Side-chain replacements in an antibody Fv modelled against tRNA 2-thiouridine synthesizing protein A

The antibody covers a loop and neighbouring helical segments of tRNA 2-thiouridine synthesizing protein A from an unclassified Promicromonospora, a surface that mixes nonpolar and charged side chains. All structures and outcomes described here are computational predictions, untested by experiment.

Target sequence: MSDTLVDARGLRCPLPVIRLATAAKGLPAGAELTVLSTDPAAKLDVPAWCRMRGHEHVGTREHHAEAGDGAWEGRDGWAVTVRLN

Starting Fv: VH: DVQLQESGPSLVKPSQTLSLTCSVTGDSVTSDFWSWIRKFPGNRLEYMGYVFTERSIYYNPSLKSRISITRDTSKNQYYLDLNSVTTEDTATYYCANYLLDYWGQGTLVTVSA VL: DIVLTQSPATLSVTPGNSVSLSCRASQSVRKELHWYQQKSHESPRLLIKYASTLDSGIPSRFSGSGSGTDFTLSINSVETEDFGMYFCQQNLYLPPTFGGGTKLEIK

The two are predicted to dock like this:
Amino acid sequence: MSDTLVDARGLRCPLPVIRLATAAKGLPAGAELTVLSTDPAAKLDVPAWCRMRGHEHVGTREHHAEAGDGAWEGRDGWAVTVRLN
Amino acid sequence: DVQLQESGPSLVKPSQTLSLTCSVTGDSVTSDFWSWIRKFPGNRLEYMGYVFTERSIYYNPSLKSRISITRDTSKNQYYLDLNSVTTEDTATYYCANYLLDYWGQGTLVTVSA
Amino acid sequence: DIVLTQSPATLSVTPGNSVSLSCRASQSVRKELHWYQQKSHESPRLLIKYASTLDSGIPSRFSGSGSGTDFTLSINSVETEDFGMYFCQQNLYLPPTFGGGTKLEIK
Repeated sequence: MSDTLVDARGLRCPLPVIRLATAAKGLPAGAELTVLSTDPAAKLDVPAWCRMRGHEHVGTREHHAEAGDGAWEGRDGWAVTVRLN
Repeated sequence: DVQLQESGPSLVKPSQTLSLTCSVTGDSVTSDFWSWIRKFPGNRLEYMGYVFTERSIYYNPSLKSRISITRDTSKNQYYLDLNSVTTEDTATYYCANYLLDYWGQGTLVTVSA
Repeated sequence: DIVLTQSPATLSVTPGNSVSLSCRASQSVRKELHWYQQKSHESPRLLIKYASTLDSGIPSRFSGSGSGTDFTLSINSVETEDFGMYFCQQNLYLPPTFGGGTKLEIK
């Protein structure tokens, strides 16, 4: 499975989308990426990025930090998944 | 290869609006959070703001709502409008992407009567 | 706004010698600290990203270190082409901010 995780928790807009865009460079069509964000703007900006770039917004879900997440343990946010075209 | 080029007047009178254009080649204006930065005499750099979409725009609070950044996807350009300028707005203006690894050449704008 | 304080304001150095430039942030910017060079009549050029990662095409005599609030740009064996202004920049918090710069000049 070619799933890429982009951990952008603790970063503010626009950095989560920029980190996603950077990670997407060089990946083939059909690749999926998930960006983790604690800034709620990512829920709007990532789908907008997909529309502008011709990618697919697969879905958005709440992401609750689990034990072992290091500095992000106990922090909640969002996981936004895209598929590159 | 991303290339950025500023264009616009080099002289603006006080109280007028400073209007600049950035032309983007080698990438789409839709692909980044496109930025304006200025460098004052004395080497102080100030990040002015960015545009991503018409609903995702950032302005530095220091500019007190005098600033507008817009884009035109059909021309692959984005724009800076700075209202009610004073001599303190004299600076070299740069367009750049958000991560600031691509910069235009810069354009000196002098605000003088 | 996050204040980045660069020191010294000016460094005079003979080519071949090594120098270190300091950037101190008013609060932690973690690793989101980047270094730029600007020569006369040119646009800024990215040297170091994320405190310590050399940008593509930058000579290996440049290096960066630090995290949090204290950061250093080092130039090993300064060459004549290295003279100019050096700025640090943080983009963890909006607005992104720049240091006041260090001028590297020939002694």

Numbering runs sequentially along each chain. Antibody residues are marked heavy or light; all others belong to the target. Each mutant is made from, and compared with, the best design so far.

The first mutant changes heavy Arg55, a CDR-H2 residue with no steady target contact, to Glu. It ranks better and is kept. The glutamate only grazes Arg51, so the benefit probably comes from placing a negative charge, instead of a positive one, near that arginine.

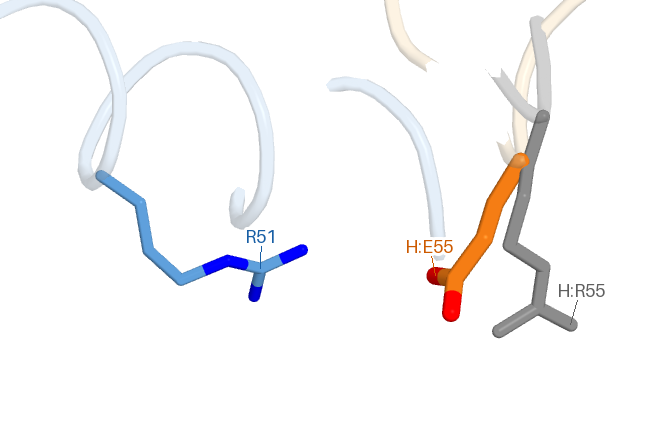
Heavy Arg55 to Glu beside Arg51, with the old side chain gray, the new one orange and the target's residues blue. Each close-up shows one of several predicted models, with close polar atoms joined by dashes; the text follows the consensus of the predictions, so the two can differ.

Light Glu32 to Leu replaces a CDR-L1 residue that lies against Leu11 and forms a salt bridge with Arg19. The ranking is essentially unchanged, and Glu stays. Leucine still meets Leu11, but the salt bridge goes, as does the contact of light Leu92 with Leu11. Nonpolar packing may offset these losses.

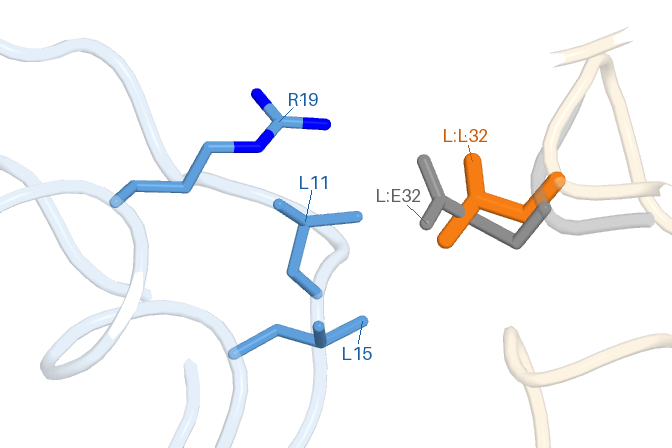
Light Glu32 to Leu, with Leu11, Leu15 and Arg19.

Heavy Glu55, at the fringe of Arg51, is next changed to Asn. Predicted affinity decreases, so Glu remains. Asparagine makes no steady contact, and its lack of charge fits the idea that this position benefits from an acid.

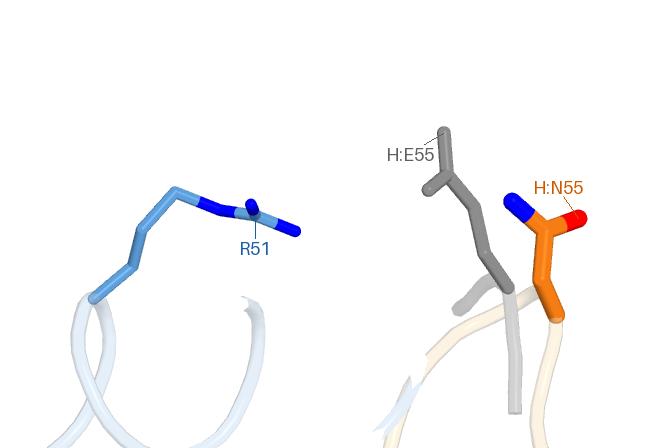
Heavy Glu55 to Asn, with Arg51.

Heavy Thr30 to Ala shortens a CDR-H1 side chain resting on Met52. The mutant ranks worse and is set aside. Alanine also rests on Met52, so the contacts offer no clear explanation.

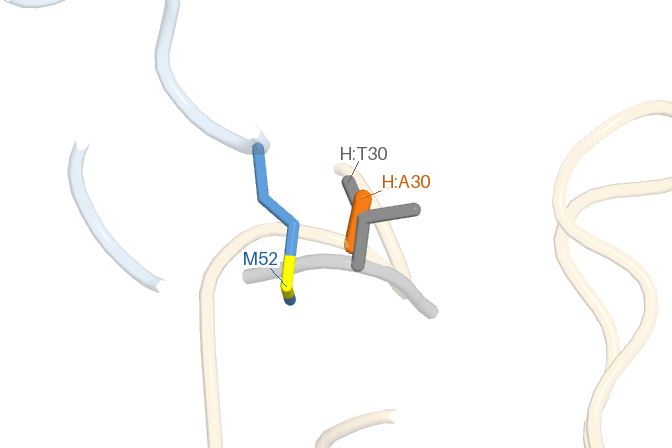
Heavy Thr30 to Ala, with Met52.

One mutant combines heavy Ser31 to Phe, light Glu32 to Leu, light Leu92 to Asp and light Tyr93 to Trp. Beforehand, the serine brushes Arg53, the glutamate meets Leu11 and Arg19, and in CDR-L3 the leucine touches Leu11 and the tyrosine Arg12. The modelled interface improves, and all four are carried forward.

Heavy Phe31 now lies against Arg53, light Leu32 against Leu11 and light Trp93 against Arg12. Light Asp92 binds Arg12 through a salt bridge and a backbone hydrogen bond, although light Arg30 also ends up near that like charge. Light Leu32 was neutral alone, so the gain probably involves the others, in unknown shares.

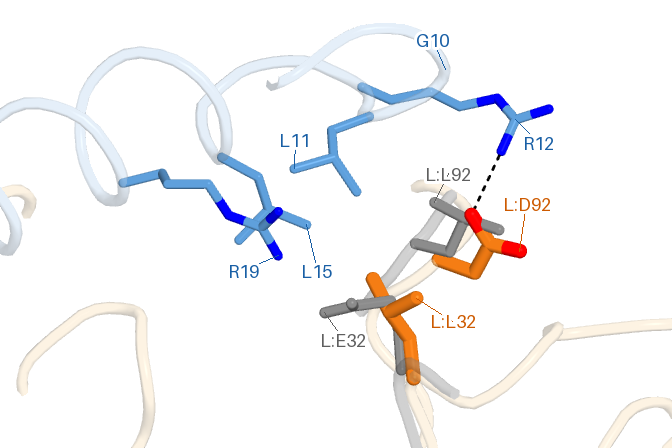
Light Leu92 to Asp and light Glu32 to Leu, with Gly10, Leu11, Arg12, Leu15 and Arg19.

Heavy Phe31 to Ala and light Asp92 to Leu together alter the partners of Arg53 and Arg12. The result is a predicted loss, and neither is kept. Alanine scarcely reaches Arg53, leucine only skims Gly10 to Arg12, and light Arg30 loses a hydrogen bond to the Gly10 backbone. Either replacement could be responsible.

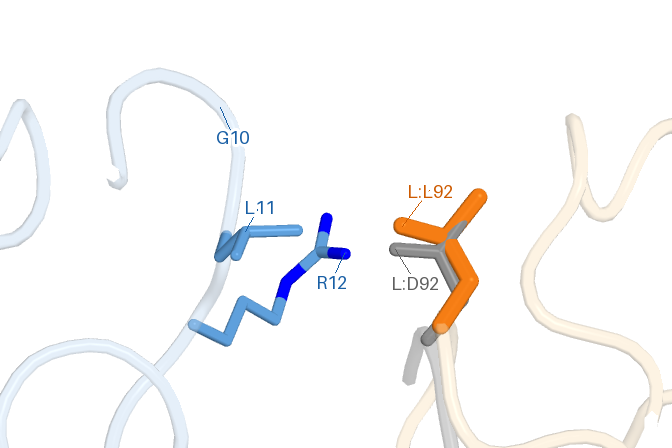
Light Asp92 to Leu, with Gly10, Leu11 and Arg12.

Heavy Thr30 to Ser is paired with light Leu94 to Ser; the threonine sits on Met52 and the leucine just reaches Cys13. The mutant ranks about level and is not adopted. Heavy Ser30 retains Met52, while light Ser94 has no steady contact, suggesting that the leucine contributes little.

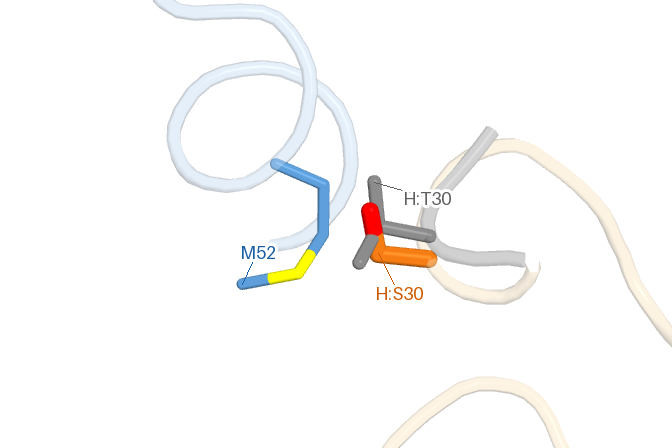
Heavy Thr30 to Ser, with Met52.

Heavy Phe33 to Tyr adds a hydroxyl to a CDR-H1 ring lying across Pro14, Val17 and Ile18. This mutant is predicted to bind more tightly and becomes the best design so far. Tyrosine preserves the packing and hydrogen-bonds to Asp45, which heavy Phe52 now also touches. The likely advantage is a polar bond added without giving up nonpolar contact.

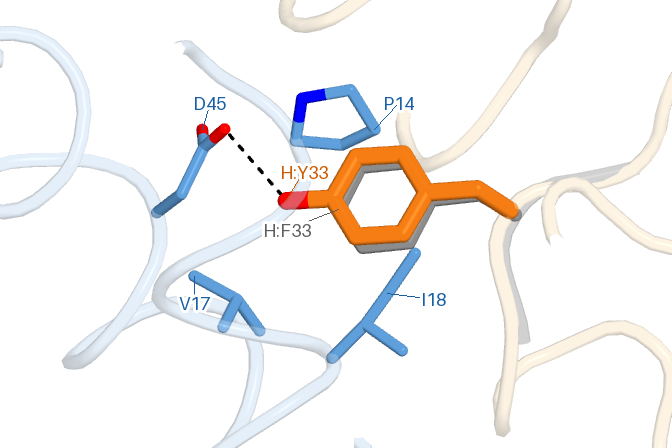
Heavy Phe33 to Tyr, with Pro14, Val17, Ile18 and Asp45.

Heavy Thr53, in marginal contact with Ala48, is changed to Asn, and light Trp93, lying on Arg12, to Tyr. Predicted affinity decreases sharply, and both are discarded. Asparagine meets Met52, tyrosine keeps Arg12 and adds a hydrogen bond, and heavy Glu55 forms a salt bridge with Arg51, while heavy Phe52 leaves Asp45. These mostly added contacts do not account for the loss.

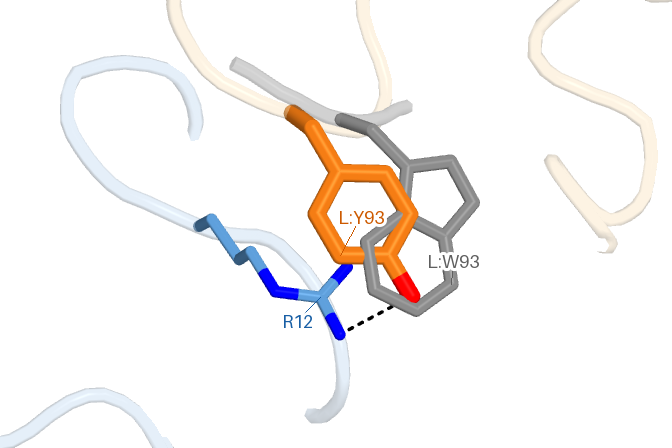
Light Trp93 to Tyr, with Arg12.

Light Asp92 to Met alters only the residue that holds Arg12 by a salt bridge and a backbone hydrogen bond. The modelled interface deteriorates, and Asp is retained. Methionine settles against Leu11, both bonds disappear, and light Arg30 again loses Gly10. Nonpolar contact here seems a poor substitute for pairing with Arg12.

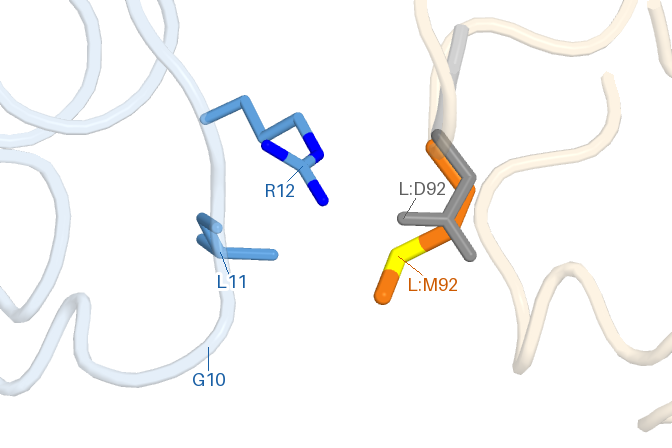
Light Asp92 to Met, with Gly10, Leu11 and Arg12.

Another mutant carries heavy Phe31 to Tyr, Ser56 to Arg, Tyr98 to Phe and Leu99 to Gln. Heavy Phe31 lies on Arg53 with a backbone hydrogen bond, and heavy Ser56 hydrogen-bonds to Asp45. In CDR-H3, heavy Tyr98 covers Pro14, Leu15 and Ile18, and heavy Leu99 touches Ile18. The set ranks far worse and is dropped.

Packing partners persist, and heavy Arg56 gains Leu44 and a salt bridge to Asp45, but the backbone bond to Arg53 is lost. A polar glutamine against Ile18 or a bulky arginine may be costly, though no replacement is isolated.

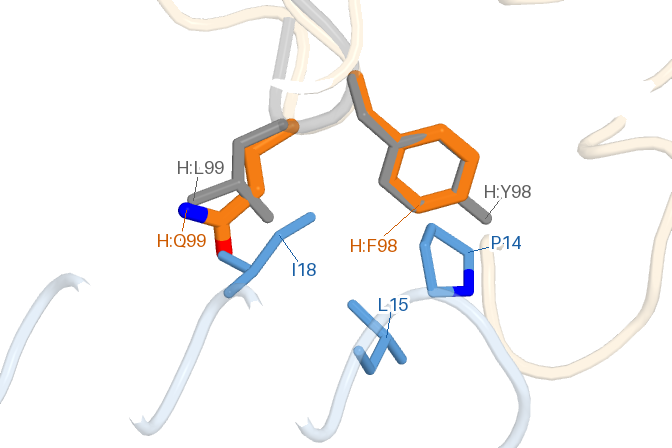
Heavy Tyr98 to Phe and heavy Leu99 to Gln, with Pro14, Leu15 and Ile18.

Heavy Phe31 to Leu and heavy Tyr33 to Ile exchange the rings on Arg53 and on Pro14, Val17 and Ile18 for aliphatic side chains. A large predicted loss follows, so the rings stay. Leucine touches Arg53 without the backbone bond, and isoleucine gives up Val17 and the hydrogen bond to Asp45. Heavy Phe52 picks up Val17 and heavy Glu55 pairs with Arg51, apparently without compensating.

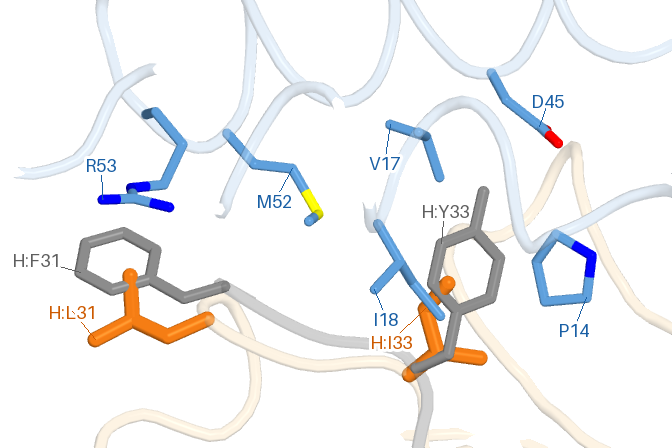
Heavy Tyr33 to Ile and heavy Phe31 to Leu, with Pro14, Val17, Ile18, Asp45, Met52 and Arg53.

Heavy Thr30 to Asp accompanies heavy Phe52 to Tyr; the threonine contacts Met52, and the phenylalanine Asp45, Ala48 and Trp49. This mutant is predicted to bind much more weakly and is not kept. Aspartate hardly reaches Met52, tyrosine holds only Trp49, now with a hydrogen bond to its backbone, and heavy Phe31 loses its bond to Arg53. The added polarity may suit this largely nonpolar patch poorly.

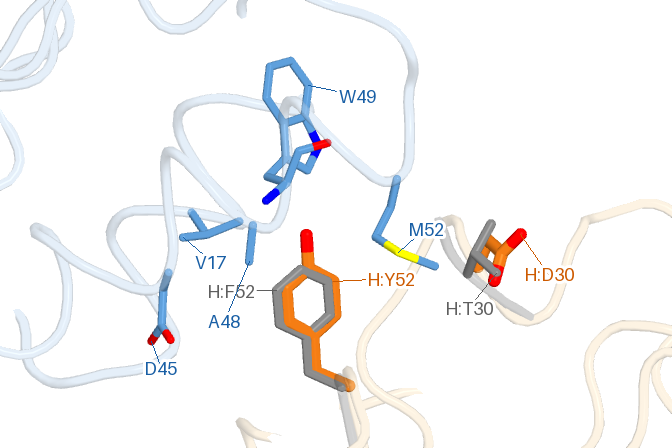
Heavy Phe52 to Tyr and heavy Thr30 to Asp, with Val17, Asp45, Ala48, Trp49 and Met52.

Heavy Thr30 to Trp and light Leu94 to Lys change the residues that rest on Met52 and graze Cys13, respectively. Predicted affinity increases, and both are carried forward. Tryptophan reaches Ala21 and Lys25, while heavy Phe31 takes up Met52 and loses its backbone bond to Arg53. Lysine hydrogen-bonds to the Cys13 backbone. The wider coverage, the new bond or both could explain the gain.

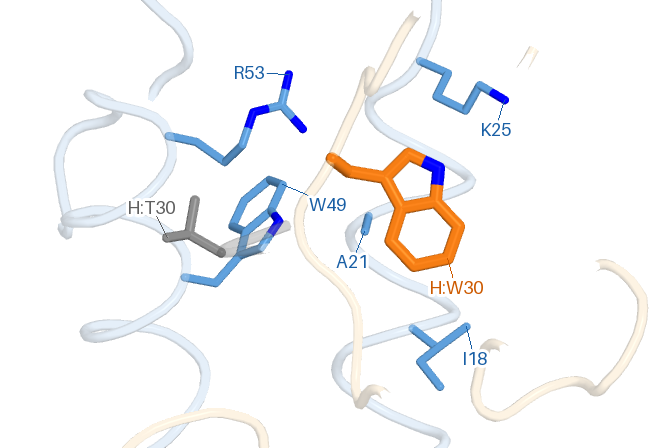
Heavy Thr30 to Trp, with the old binder laid onto the new pose, beside Ile18, Ala21, Lys25, Trp49 and Arg53.

Light Asp55 to Glu lengthens a CDR-L2 residue that has no steady target contact. Predicted affinity is about the same, and Asp stays. Glutamate likewise makes no contact and carries the same charge, so little effect is expected.

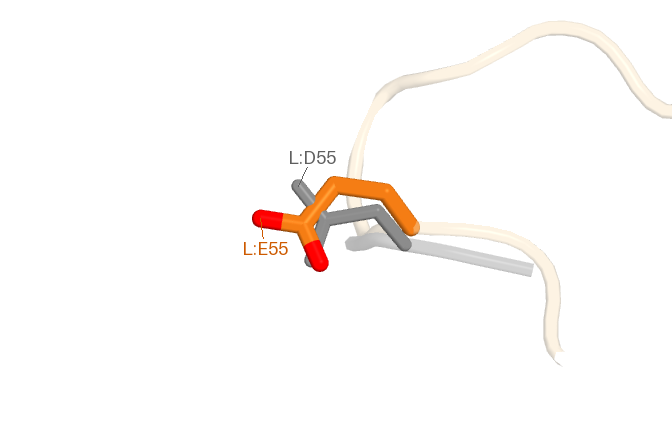
Light Asp55 to Glu, with no target residue close enough to be drawn.

Heavy Phe31 to Ser, heavy Tyr33 to Phe, light Asp92 to Leu and light Trp93 to Tyr restore the starting residues. The outgoing heavy-chain pair covers Met52, Arg53, Pro14, Val17, Ile18 and Asp45, and the light-chain pair holds Arg12. The modelled interface deteriorates greatly, and the reversions are discarded. Serine only brushes Arg53, and the hydrogen bond to Asp45 and salt bridge to Arg12 vanish, although both new rings still pack. This agrees with the single replacements at heavy 33 and light 92.

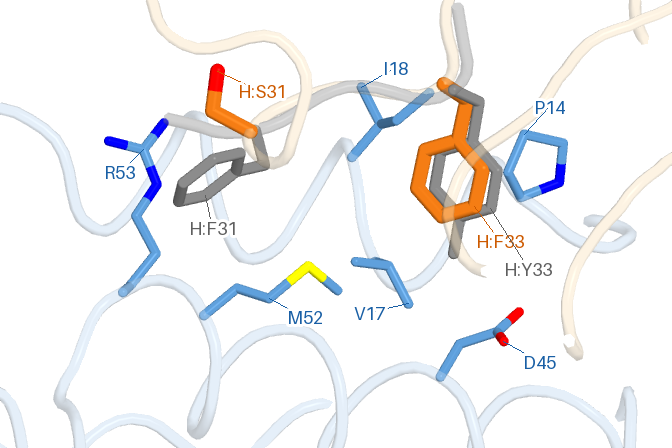
Heavy Tyr33 to Phe and heavy Phe31 to Ser, with Pro14, Val17, Ile18, Asp45, Met52 and Arg53.

The best design overall carries heavy Trp30, Phe31, Tyr33 and Glu55 with light Leu32, Asp92, Trp93 and Lys94. It ranks far better than the start, and its interface is predicted with confidence.

Final Fv: VH: DVQLQESGPSLVKPSQTLSLTCSVTGDSVWFDYWSWIRKFPGNRLEYMGYVFTEESIYYNPSLKSRISITRDTSKNQYYLDLNSVTTEDTATYYCANYLLDYWGQGTLVTVSA VL: DIVLTQSPATLSVTPGNSVSLSCRASQSVRKLLHWYQQKSHESPRLLIKYASTLDSGIPSRFSGSGSGTDFTLSINSVETEDFGMYFCQQNDWKPPTFGGGTKLEIK

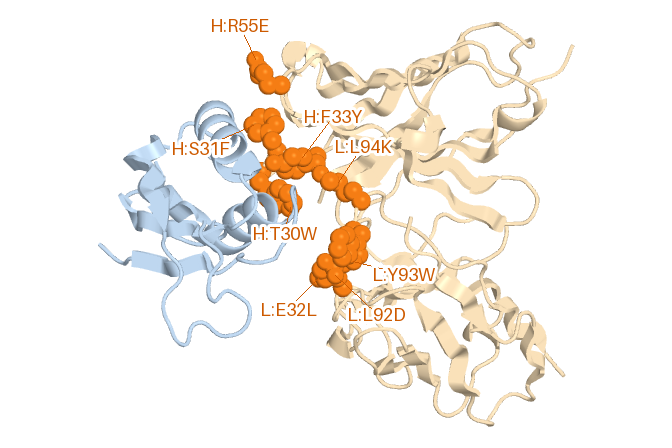
The final complex, with the target pale blue, the binder pale orange and side chains that differ from the start as orange spheres.

The predictions favor aromatic cover over Pro14, Leu15, Val17 and Ile18, supplied by heavy Tyr33, Tyr50 and Tyr98 with help from heavy Leu99. Single replacements support a tyrosine at heavy 33 to hydrogen-bond with Asp45, and acids at light 92 and heavy 55 facing Arg12 and Arg51. Large rings at heavy 30, heavy 31 and light 93, and a lysine at light 94 reaching the Cys13 backbone, are favored only as parts of combinations. Light 32 accepts either Glu or Leu.

The predictions disfavor nonpolar residues at light 92, Arg or Asn at heavy 55, and Ala at heavy 30. With less certainty, they argue against removing the rings at heavy 31 and 33 or placing more polar side chains against Ile18, Trp49 and Met52. On this surface, a new salt bridge or hydrogen bond does not by itself ensure a predicted gain.